# Designing an antibody Fv against a TfoX-like protein

The target is a TfoX-like protein from Gammaproteobacteria: MTDHRLIDLPNIGAYSAHELERVDIVTAHDLRQLGAVQAFHRVWFHAERKPTENLLWALAGALDGRHWKSYDYHEKQALLNALEAHRKAQTLHDELQA

The starting Fv, with heavy (HC) and light (LC) chains each numbered sequentially: VH: EVQLVESGGGLVQPGKSLKLSCEASGFTFSNSSMHWVRQAPGRGLESVAYIFGLSGSSKYADAVKGRFTVSRDNAKNLLFLQMNILKSEDTAMYYCARLSGLHSYWGQGTMVTVSS VL: DIQMTQSPSSLPASLGDRVTINCQASQDINRYLNWYQQKPGKAPKLLIYYADRLADGVPSRFSGSGSGRDSSFTISSLESEDIGSYYCQQLTSGLKTFGPGTKLEIK

Structure prediction before any mutation:
């Protein structure tokens, strides 16, 4: 089964697709499997130049099928809260592996 | 495989209420925004409601605002549409849908008939 | 709500014809527009996404174009299985509105 490229998704241009590919998020399927929050965190963690939250909205919109500027305050807060929860869970996981 | 199965349709009198359900499987429901779309007999498709995947944020078509409420139970993979103060104009096939930019998944629909 | 219009509302055509359906939005929707086919008694099927991209398993005779407020959908050579209704849909926000539809029939 051939999966769609990241550039084939809405909200995702060449620059964002390249940033994602650099962290092994290569296809639309890869992005869907991770979800927007985990994908954003991976890019952020490994980037020399940290992405803005606009990338988080863009990734969410690519999966949700809506323009990234269309998210309201409460939806953005839900995404940010999920990002924080992911960071806390990752830190706890790393500590338990140590 | 993605599956969406609607239930709860039927014949109901004007002014009464009905609650539709949709059971989802084959994808991460809690990360997915969901939609209700209806189609009156012989008519076109009409978006009814949208609910965001991570919170209870929802949007409604003008024709149903104040009468319909979309909700979800992420633990049970269930989407709901509470329809109050039903009118004959609400007679339609109601589809549960997951509408992303690249994919769309639809149930088979559940028929709602509002008649005196 | 963003209003969507489609033309024509009914389209009689012969097998082998090139068929074009137009869609207009009440405001700029960029390329956030999908095209669906619906056969009688069935749920809609996605054909084109993001204005001009072909969905999985969709034959190459289907295509889309446009941006902003104006978009079009084309079948390059009509086949008998293409009979049905066609809808455009805007996707700029959460509530995704459809055009009124075009019924494609054999002439």
């Amino acid at each position: 089964m051939t999966d769609h490229r990241l550039i084939d998704l809405p909200n995702i241009g060449a620059y964002s697709a390249h940033e994602l590919e650099r962290v092994d998020i290569v296809t639309a399927h890869d992005l869907r499997q991770l979800g927007a929050v985990q994908a954003f965190h991976r890019v952020w963690f490994h980037a020399e130049r940290k992405p803005t939250e606009n990338l988080l909205w863009a990734l969410a919109g690519a999966l949700d099928g809506r323009h990234w500027k269309s998210y309201d305050y409460h939806e953005k807060q839900a995404l940010l809260n999920a990002l924080e929860a992911h960071r806390k869970a990752q830190t706890l996981h790393d500590e338990l592996q140590a | 495989e993605v599956q969406l199965v609607e239930s709860g349709g039927g014949l109901v009198q004007p002014g009464k209420s009905l609650k539709l359900s949709c059971e989802a499987s084959g994808f991460t429901f809690s990360n997915s925004s969901m939609h209700w779309v209806r189609q009156a007999p012989g008519r076109g498709l009409e978006s009814v409601a949208y609910i965001f995947g991570l919170s209870g944020s929802s949007k409604y078509a003008d024709a149903v605002k104040g009468r319909f409420t979309v909700s979800r139970d992420n633990a049970k993979n269930l989407l709901f549409l509470q329809m109050n103060i039903l009118k004959s104009e609400d007679t339609a096939m109601y589809y549960c849908a997951r509408l992303s930019g690249l994919h769309s998944y639809w149930g088979q629909g559940t028929m709602v008939t509002v008649s005196s | 709500d963003i209003q969507m219009t489609q033309s024509p509302s009914s389209l009689p055509a012969s097998l082998g014809d090139r068929v074009t359906i137009n869609c207009q939005a009440s405001q700029d929707i960029n390329r956030y527009l999908n095209w669906y086919q619906q056969k009688p008694g069935k749920a809609p099927k996605l054909l084109i996404y993001y204005a001009d991209r072909l969905a999985d398993g969709v034959p190459s005779r289907f295509s889309g174009s446009g941006s902003g407020r104006d978009s079009s959908f084309t079948i390059s050579s009509l086949e008998s299985e293409d009979i049905g209704s066609y809808y455009c849909q805007q996707l700029t926000s959460g509530l995704k509105t459809f055009g009124p539809g075009t019924k494609l029939e054999i002439k």

All structures and mutation effects described here are computational predictions, not measurements.

## Trial 1

HC Ser33Pro and HC Tyr50Gln replace residues that hydrogen-bond to target Asp64 and, for Tyr50, Arg66. The variant ranks far worse than the starting design, which remains the reference. No reliable binding arrangement is predicted, so lost hydrogen bonds are only a possible explanation.

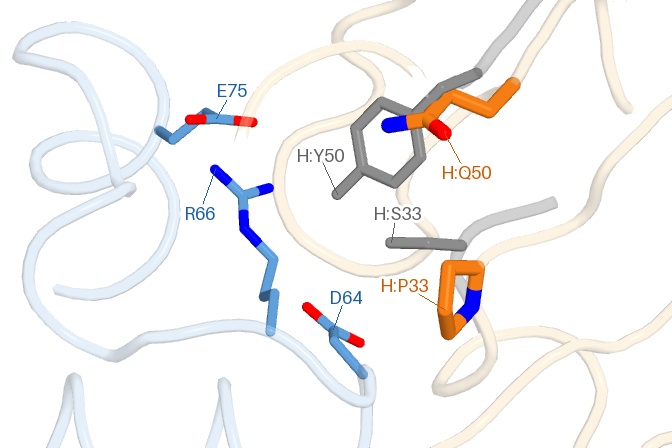
HC Ser33Pro and Tyr50Gln near target Asp64, Arg66 and Glu75, with old side chains gray, new ones orange and target residues blue. Each close-up shows one of several predicted models, with close polar atoms joined by dashes; some don't hold up in repeat predictions, and the text doesn't count them.

## Trial 2

HC Ser100Glu changes a CDR-H3 residue that grazes target residues 63–65, while LC Lys96Arg changes one resting against target Gly65. The pair outperforms the reference in silico and replaces it. Glu100 forms a salt bridge with target Arg32, and Arg96 hydrogen-bonds to the Asp64 and Gly65 backbone. HC Gly101 also gains a backbone bond to target Leu63. Improved polar pairing probably helps, though the mutations' contributions cannot be separated.

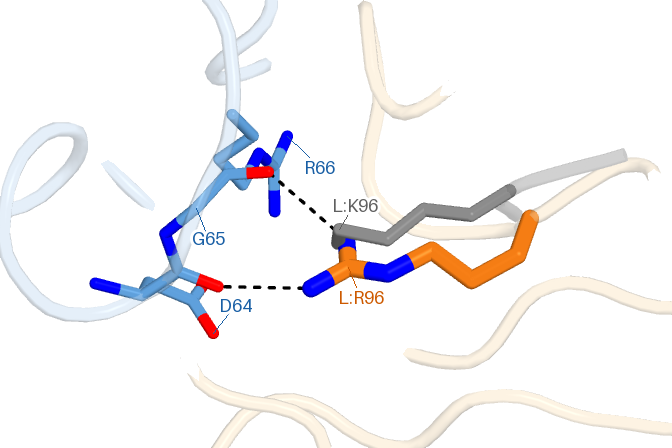
LC Lys96Arg with target Asp64, Gly65 and Arg66.

## Trial 3

HC Leu54Phe enlarges a CDR-H2 side chain lying against target Ala78 and Leu79. It ranks better and becomes the reference. The ring keeps both contacts and reaches target Val37 and Ala82, apparently covering this hydrophobic helical patch more fully.

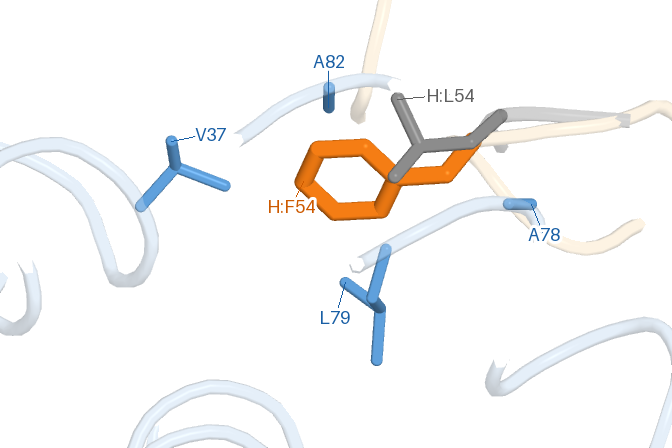
HC Leu54Phe with target Val37, Ala78, Leu79 and Ala82.

## Trial 4

HC Leu102Tyr alters a contact with target His4 and Leu9, and LC Leu91Ser one with target Gly65. Together they outperform the reference in silico and are carried forward. Tyr102 retains leucine's partners, adds target Ala28 and Arg32, and hydrogen-bonds to the Ala28 and His29 backbone. Ser91 bonds to the Gly65 backbone. Either mutation could contribute by satisfying exposed backbone groups.

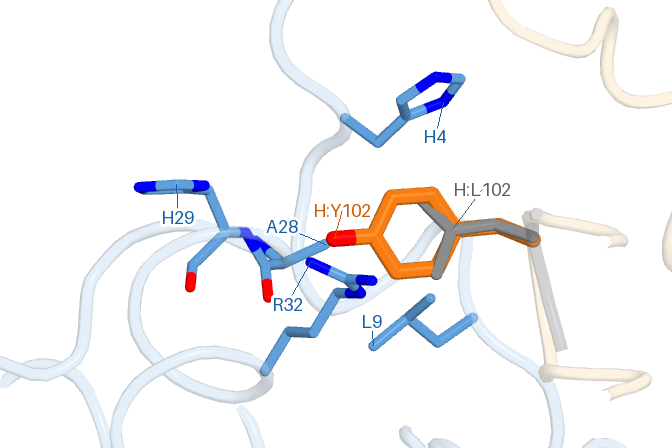
HC Leu102Tyr with target His4, Leu9, Ala28, His29 and Arg32.

## Trial 5

HC Lys59Arg modifies a salt bridge to target Asp72, and HC Tyr105Gln replaces a hydrogen-bond partner of target Arg32. The variant ranks about level, leaving the reference unchanged. Arg59 pairs with both Asp72 and Glu75, but Gln105 only brushes Arg32, so gains and losses may cancel.

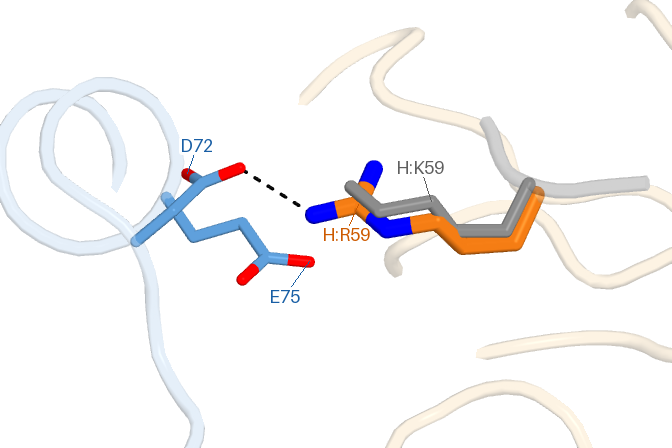
HC Lys59Arg with target Asp72 and Glu75.

## Trial 6

HC Leu99Arg changes a residue marginally contacting target Asp64. LC Arg53Lys changes one that grips target Asp8 by both side chain and backbone. Performance in silico is similar, and the reference stays. Arg99 meets target Gly65, while Lys53 loses the backbone bond but keeps the salt bridge, which may be sufficient.

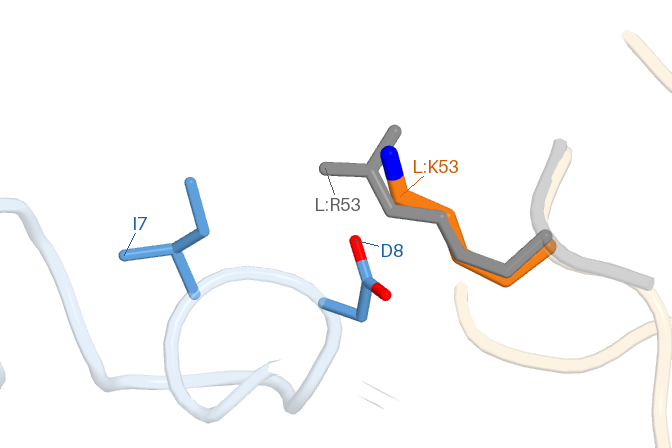
LC Arg53Lys with target Ile7 and Asp8.

## Trial 7

HC Phe52Glu replaces a ring nestled against target Tyr71, Glu75 and Leu79. The ranking hardly moves, and the reference is retained. Glu52 loses Tyr71 and Leu79 and sits near the like charges of Asp64 and Glu75. The contacts do not explain this tolerance.

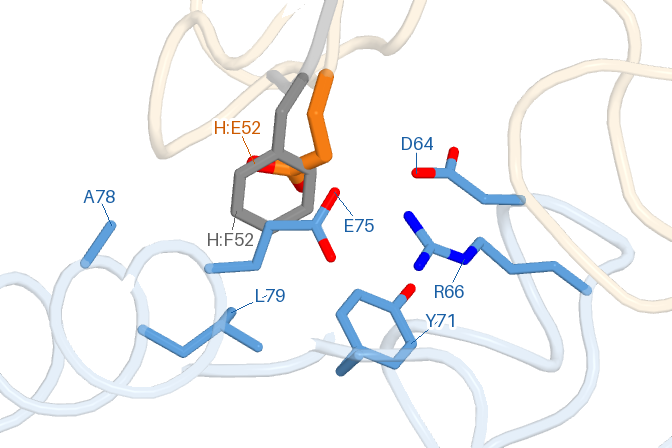
HC Phe52Glu with target Asp64, Tyr71, Glu75 and Leu79.

## Trial 8

LC Gly94Asn adds a side chain where CDR-L3 skims target Arg66. It ties with the reference and is not adopted. Asn94 only grazes Arg66 and Glu75, probably too lightly to matter.

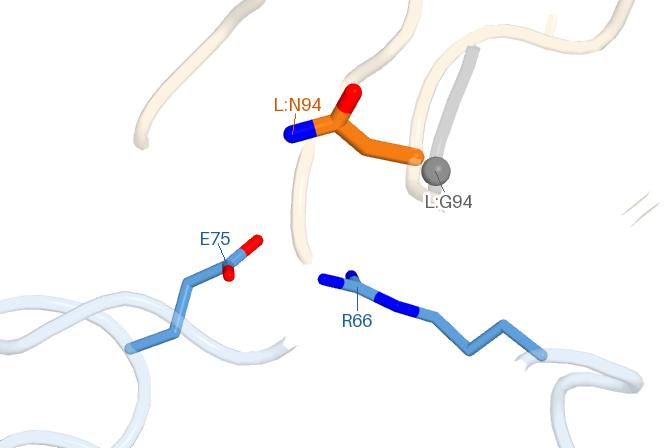
LC Gly94Asn with target Arg66 and Glu75.

## Trial 9

HC Gly101Asn changes the residue whose backbone bonds to target Leu63, and LC Gly94Glu revisits the position beside target Arg66. This combination underperforms in silico and is dropped. Asn101 contacts target Leu9, Pro10 and Ala62, but the Leu63 bond disappears, as do Tyr102's bonds to the target backbone. Glu94 pairs with Arg66 yet approaches acidic Asp72 and Glu75. Loop displacement or repulsion could be responsible.

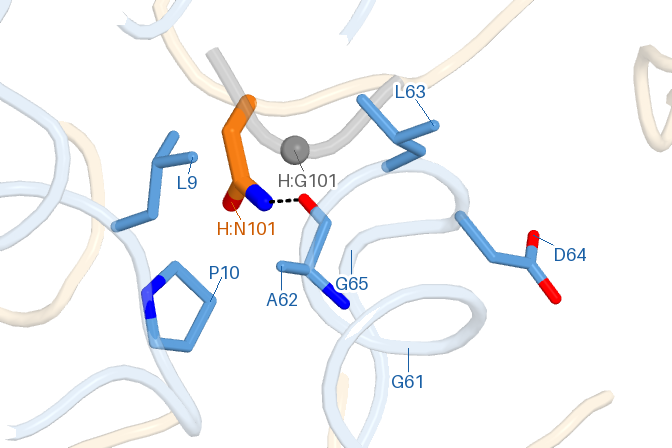
HC Gly101Asn with target Leu9, Pro10, Ala62 and Leu63.

## Trial 10

HC Tyr50Gln replaces a hydrogen-bond partner of target Arg66. LC Tyr49Ser shortens a framework residue that lies against target His4 and hydrogen-bonds to it. The pair ranks worse, so the reference stands. Gln50 scarcely reaches Arg66, and Ser49 has no consistent target contact, suggesting that either or both lack the necessary reach.

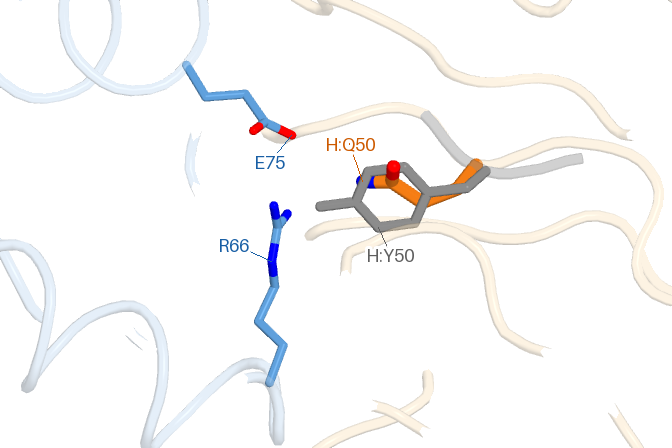
HC Tyr50Gln with target Arg66 and Glu75.

## Trial 11

HC Gly101Asp and LC Tyr49Phe alter the residues bonded to target Leu63 and His4, respectively. The variant underperforms in silico and is set aside. Phe49 still meets His4 but lacks the hydroxyl to bond with it. Asp101 contacts target Pro10 and Gly65 while losing the Leu63 bond, and Tyr102's backbone partners are lost again. A side chain at 101 may unsettle CDR-H3, although neither substitution there is tested alone.

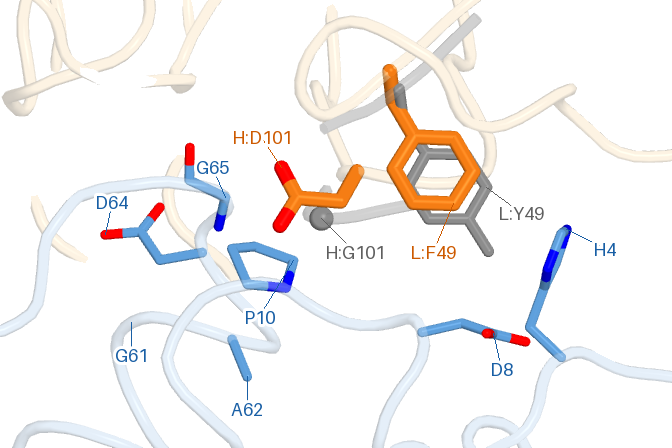
HC Gly101Asp and LC Tyr49Phe with target His4, Pro10 and Gly65.

## Trial 12

LC Tyr49Asp changes the ring against target His4, and LC Ser93Asn a residue loosely adjoining target Arg66 and Ser70. The result ranks far worse and is discarded. Asn93 remains peripheral, Asp49 makes no lasting contact, and CDR-H3 loses bonds to target Leu63 and Ala28. Losing the ring while placing a carboxylate near target Asp8 may explain the larger drop.

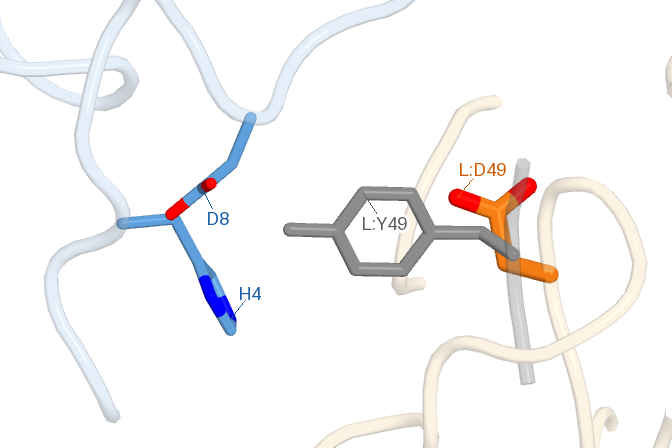
LC Tyr49Asp with target His4 and Asp8.

## Trial 13

HC Glu100Leu replaces the salt-bridge partner of target Arg32, and LC Tyr49Ser again replaces the ring beside target His4. In silico, the variant underperforms the reference, which is kept. Leu100 cannot pair with Arg32's charge, Ser49 disengages, and Tyr102 loses its bonds to the target backbone. Any of these could contribute.

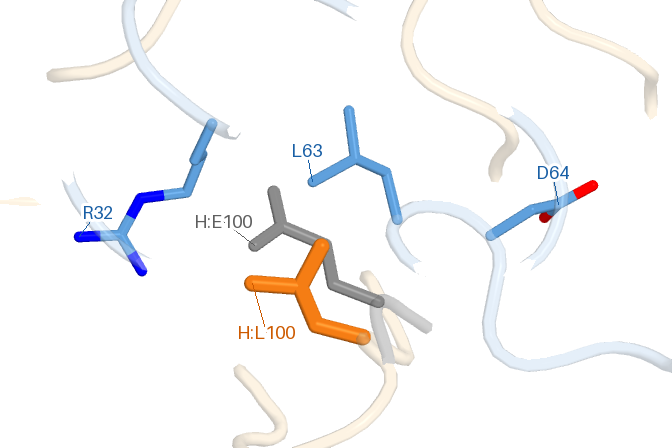
HC Glu100Leu with target Arg32, Leu63 and Asp64.

## Trial 14

HC Phe52Ile and HC Phe54Leu replace the rings covering target Val37 and the surface from Tyr71 to Ala82. They rank worse and are not retained. Ile52 loses Leu79, while Leu54 loses Val37 and Ala78. Reversing the gain from trial 3 plausibly accounts for at least part of the decline.

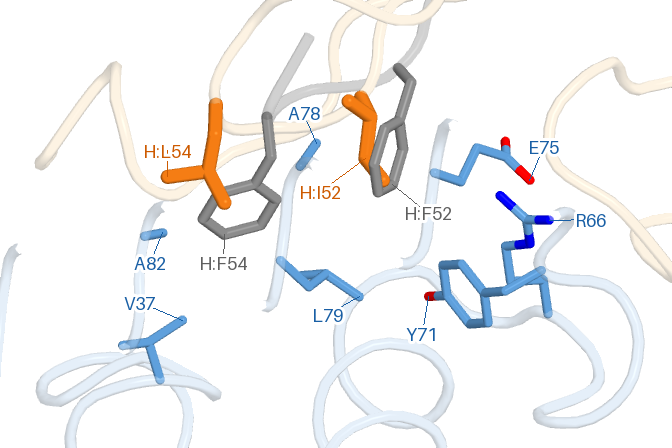
HC Phe52Ile and Phe54Leu with target Val37, Tyr71, Glu75, Ala78, Leu79 and Ala82.

## Trial 15

LC Leu54Met changes a CDR-L2 residue in faint contact with target His4. It performs comparably in silico, and the reference stays. Methionine is equally peripheral, which probably explains the indifference.

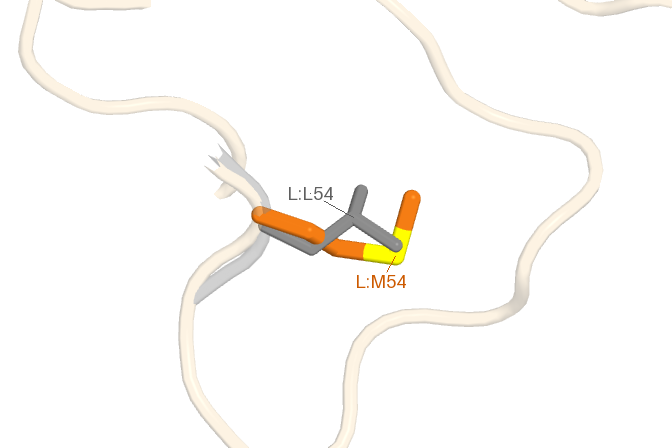
LC Leu54Met, with no target residue near enough to be drawn.

## Trial 16

HC Phe52Leu changes the ring against target Tyr71, Glu75 and Leu79, and LC Gly94Asn the glycine near target Arg66. The pair ranks worse and is left behind. Leu52 keeps only Glu75, Asn94 now hydrogen-bonds to that residue, and HC Phe54 loses target Ala78. Because Asn94 alone is neutral, suspicion falls on Leu52 or the combination. Lost packing is an incomplete explanation, since Glu52 sheds the same partners without penalty.

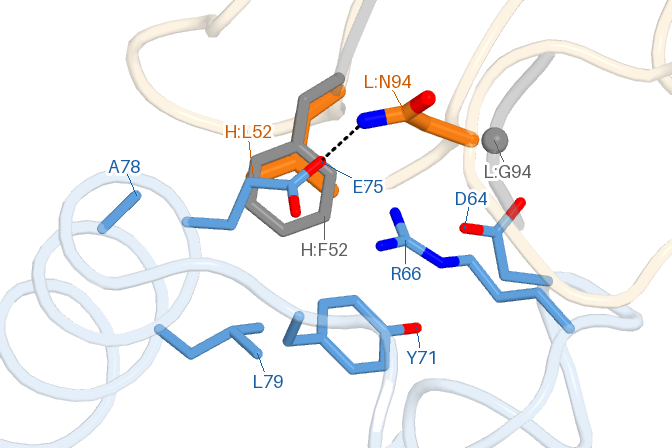
HC Phe52Leu and LC Gly94Asn with target Arg66, Tyr71, Glu75, Ala78 and Leu79.

## Trial 17

LC Tyr50Phe alters a ring against target Leu9 and Pro10, and LC Ser91Ala a residue bonded to the target Gly65 backbone. The ranking is essentially unchanged, as is the reference. Phe50 keeps Pro10, while Ala91 gives up the hydrogen bond. Both hydroxyls seem dispensable, hinting that HC Tyr102 matters more than Ser91 in trial 4.

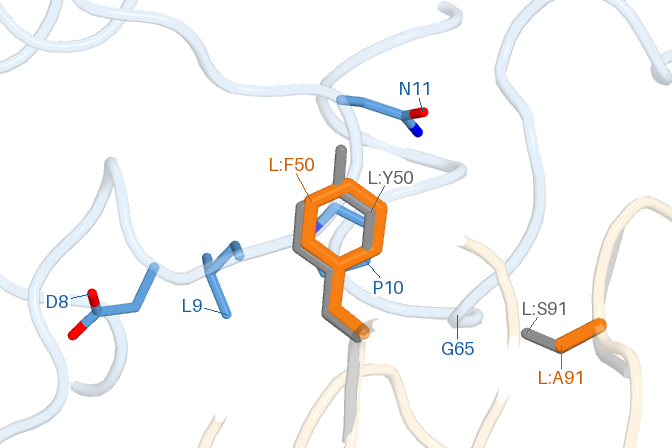
LC Tyr50Phe and Ser91Ala with target Leu9, Pro10 and Gly65.

## What the target wants from a binder

The best design comes from trial 4 and carries HC Leu54Phe, Ser100Glu and Leu102Tyr with LC Leu91Ser and Lys96Arg. It ranks far better than the start, and its interface is predicted with confidence.

Its sequence is: VH: EVQLVESGGGLVQPGKSLKLSCEASGFTFSNSSMHWVRQAPGRGLESVAYIFGFSGSSKYADAVKGRFTVSRDNAKNLLFLQMNILKSEDTAMYYCARLEGYHSYWGQGTMVTVSS VL: DIQMTQSPSSLPASLGDRVTINCQASQDINRYLNWYQQKPGKAPKLLIYYADRLADGVPSRFSGSGSGRDSSFTISSLESEDIGSYYCQQSTSGLRTFGPGTKLEIK

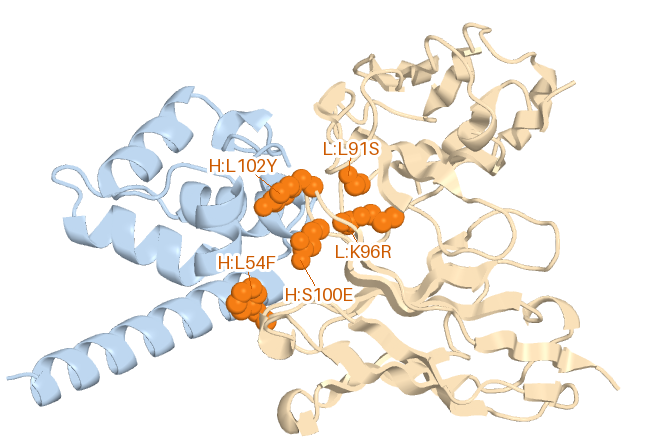
The final complex, with the target pale blue, the binder pale orange and mutated side chains as orange spheres.

The predictions most clearly favor a large aromatic residue at HC 54, covering target Val37, Ala78, Leu79 and Ala82. Paired mutations also support a CDR-H3 with acidic Glu100 facing target Arg32, Gly101 bonding to the Leu63 backbone, and Tyr102 combining packing with bonds to the Ala28 and His29 backbone.

The modelled interface also relies on polar partners for the target's 64–67 stretch: HC Ser33, Tyr50 and Arg98, and LC Thr92 and Arg96. LC Tyr32 and Tyr50 cover target Pro10. Either lysine or arginine appears to suit HC 59, facing target Asp72, and LC 53, facing target Asp8.

The predictions favor keeping LC Tyr49 against target His4, since every variant replacing it ranks worse, although each carries another mutation. With the same caveat, they discourage side chains at HC 101, glutamine at HC 50, leucine or isoleucine at HC 52, and leucine at HC 100. The pairs containing HC Pro33 or LC Asp49 are the ones most to avoid.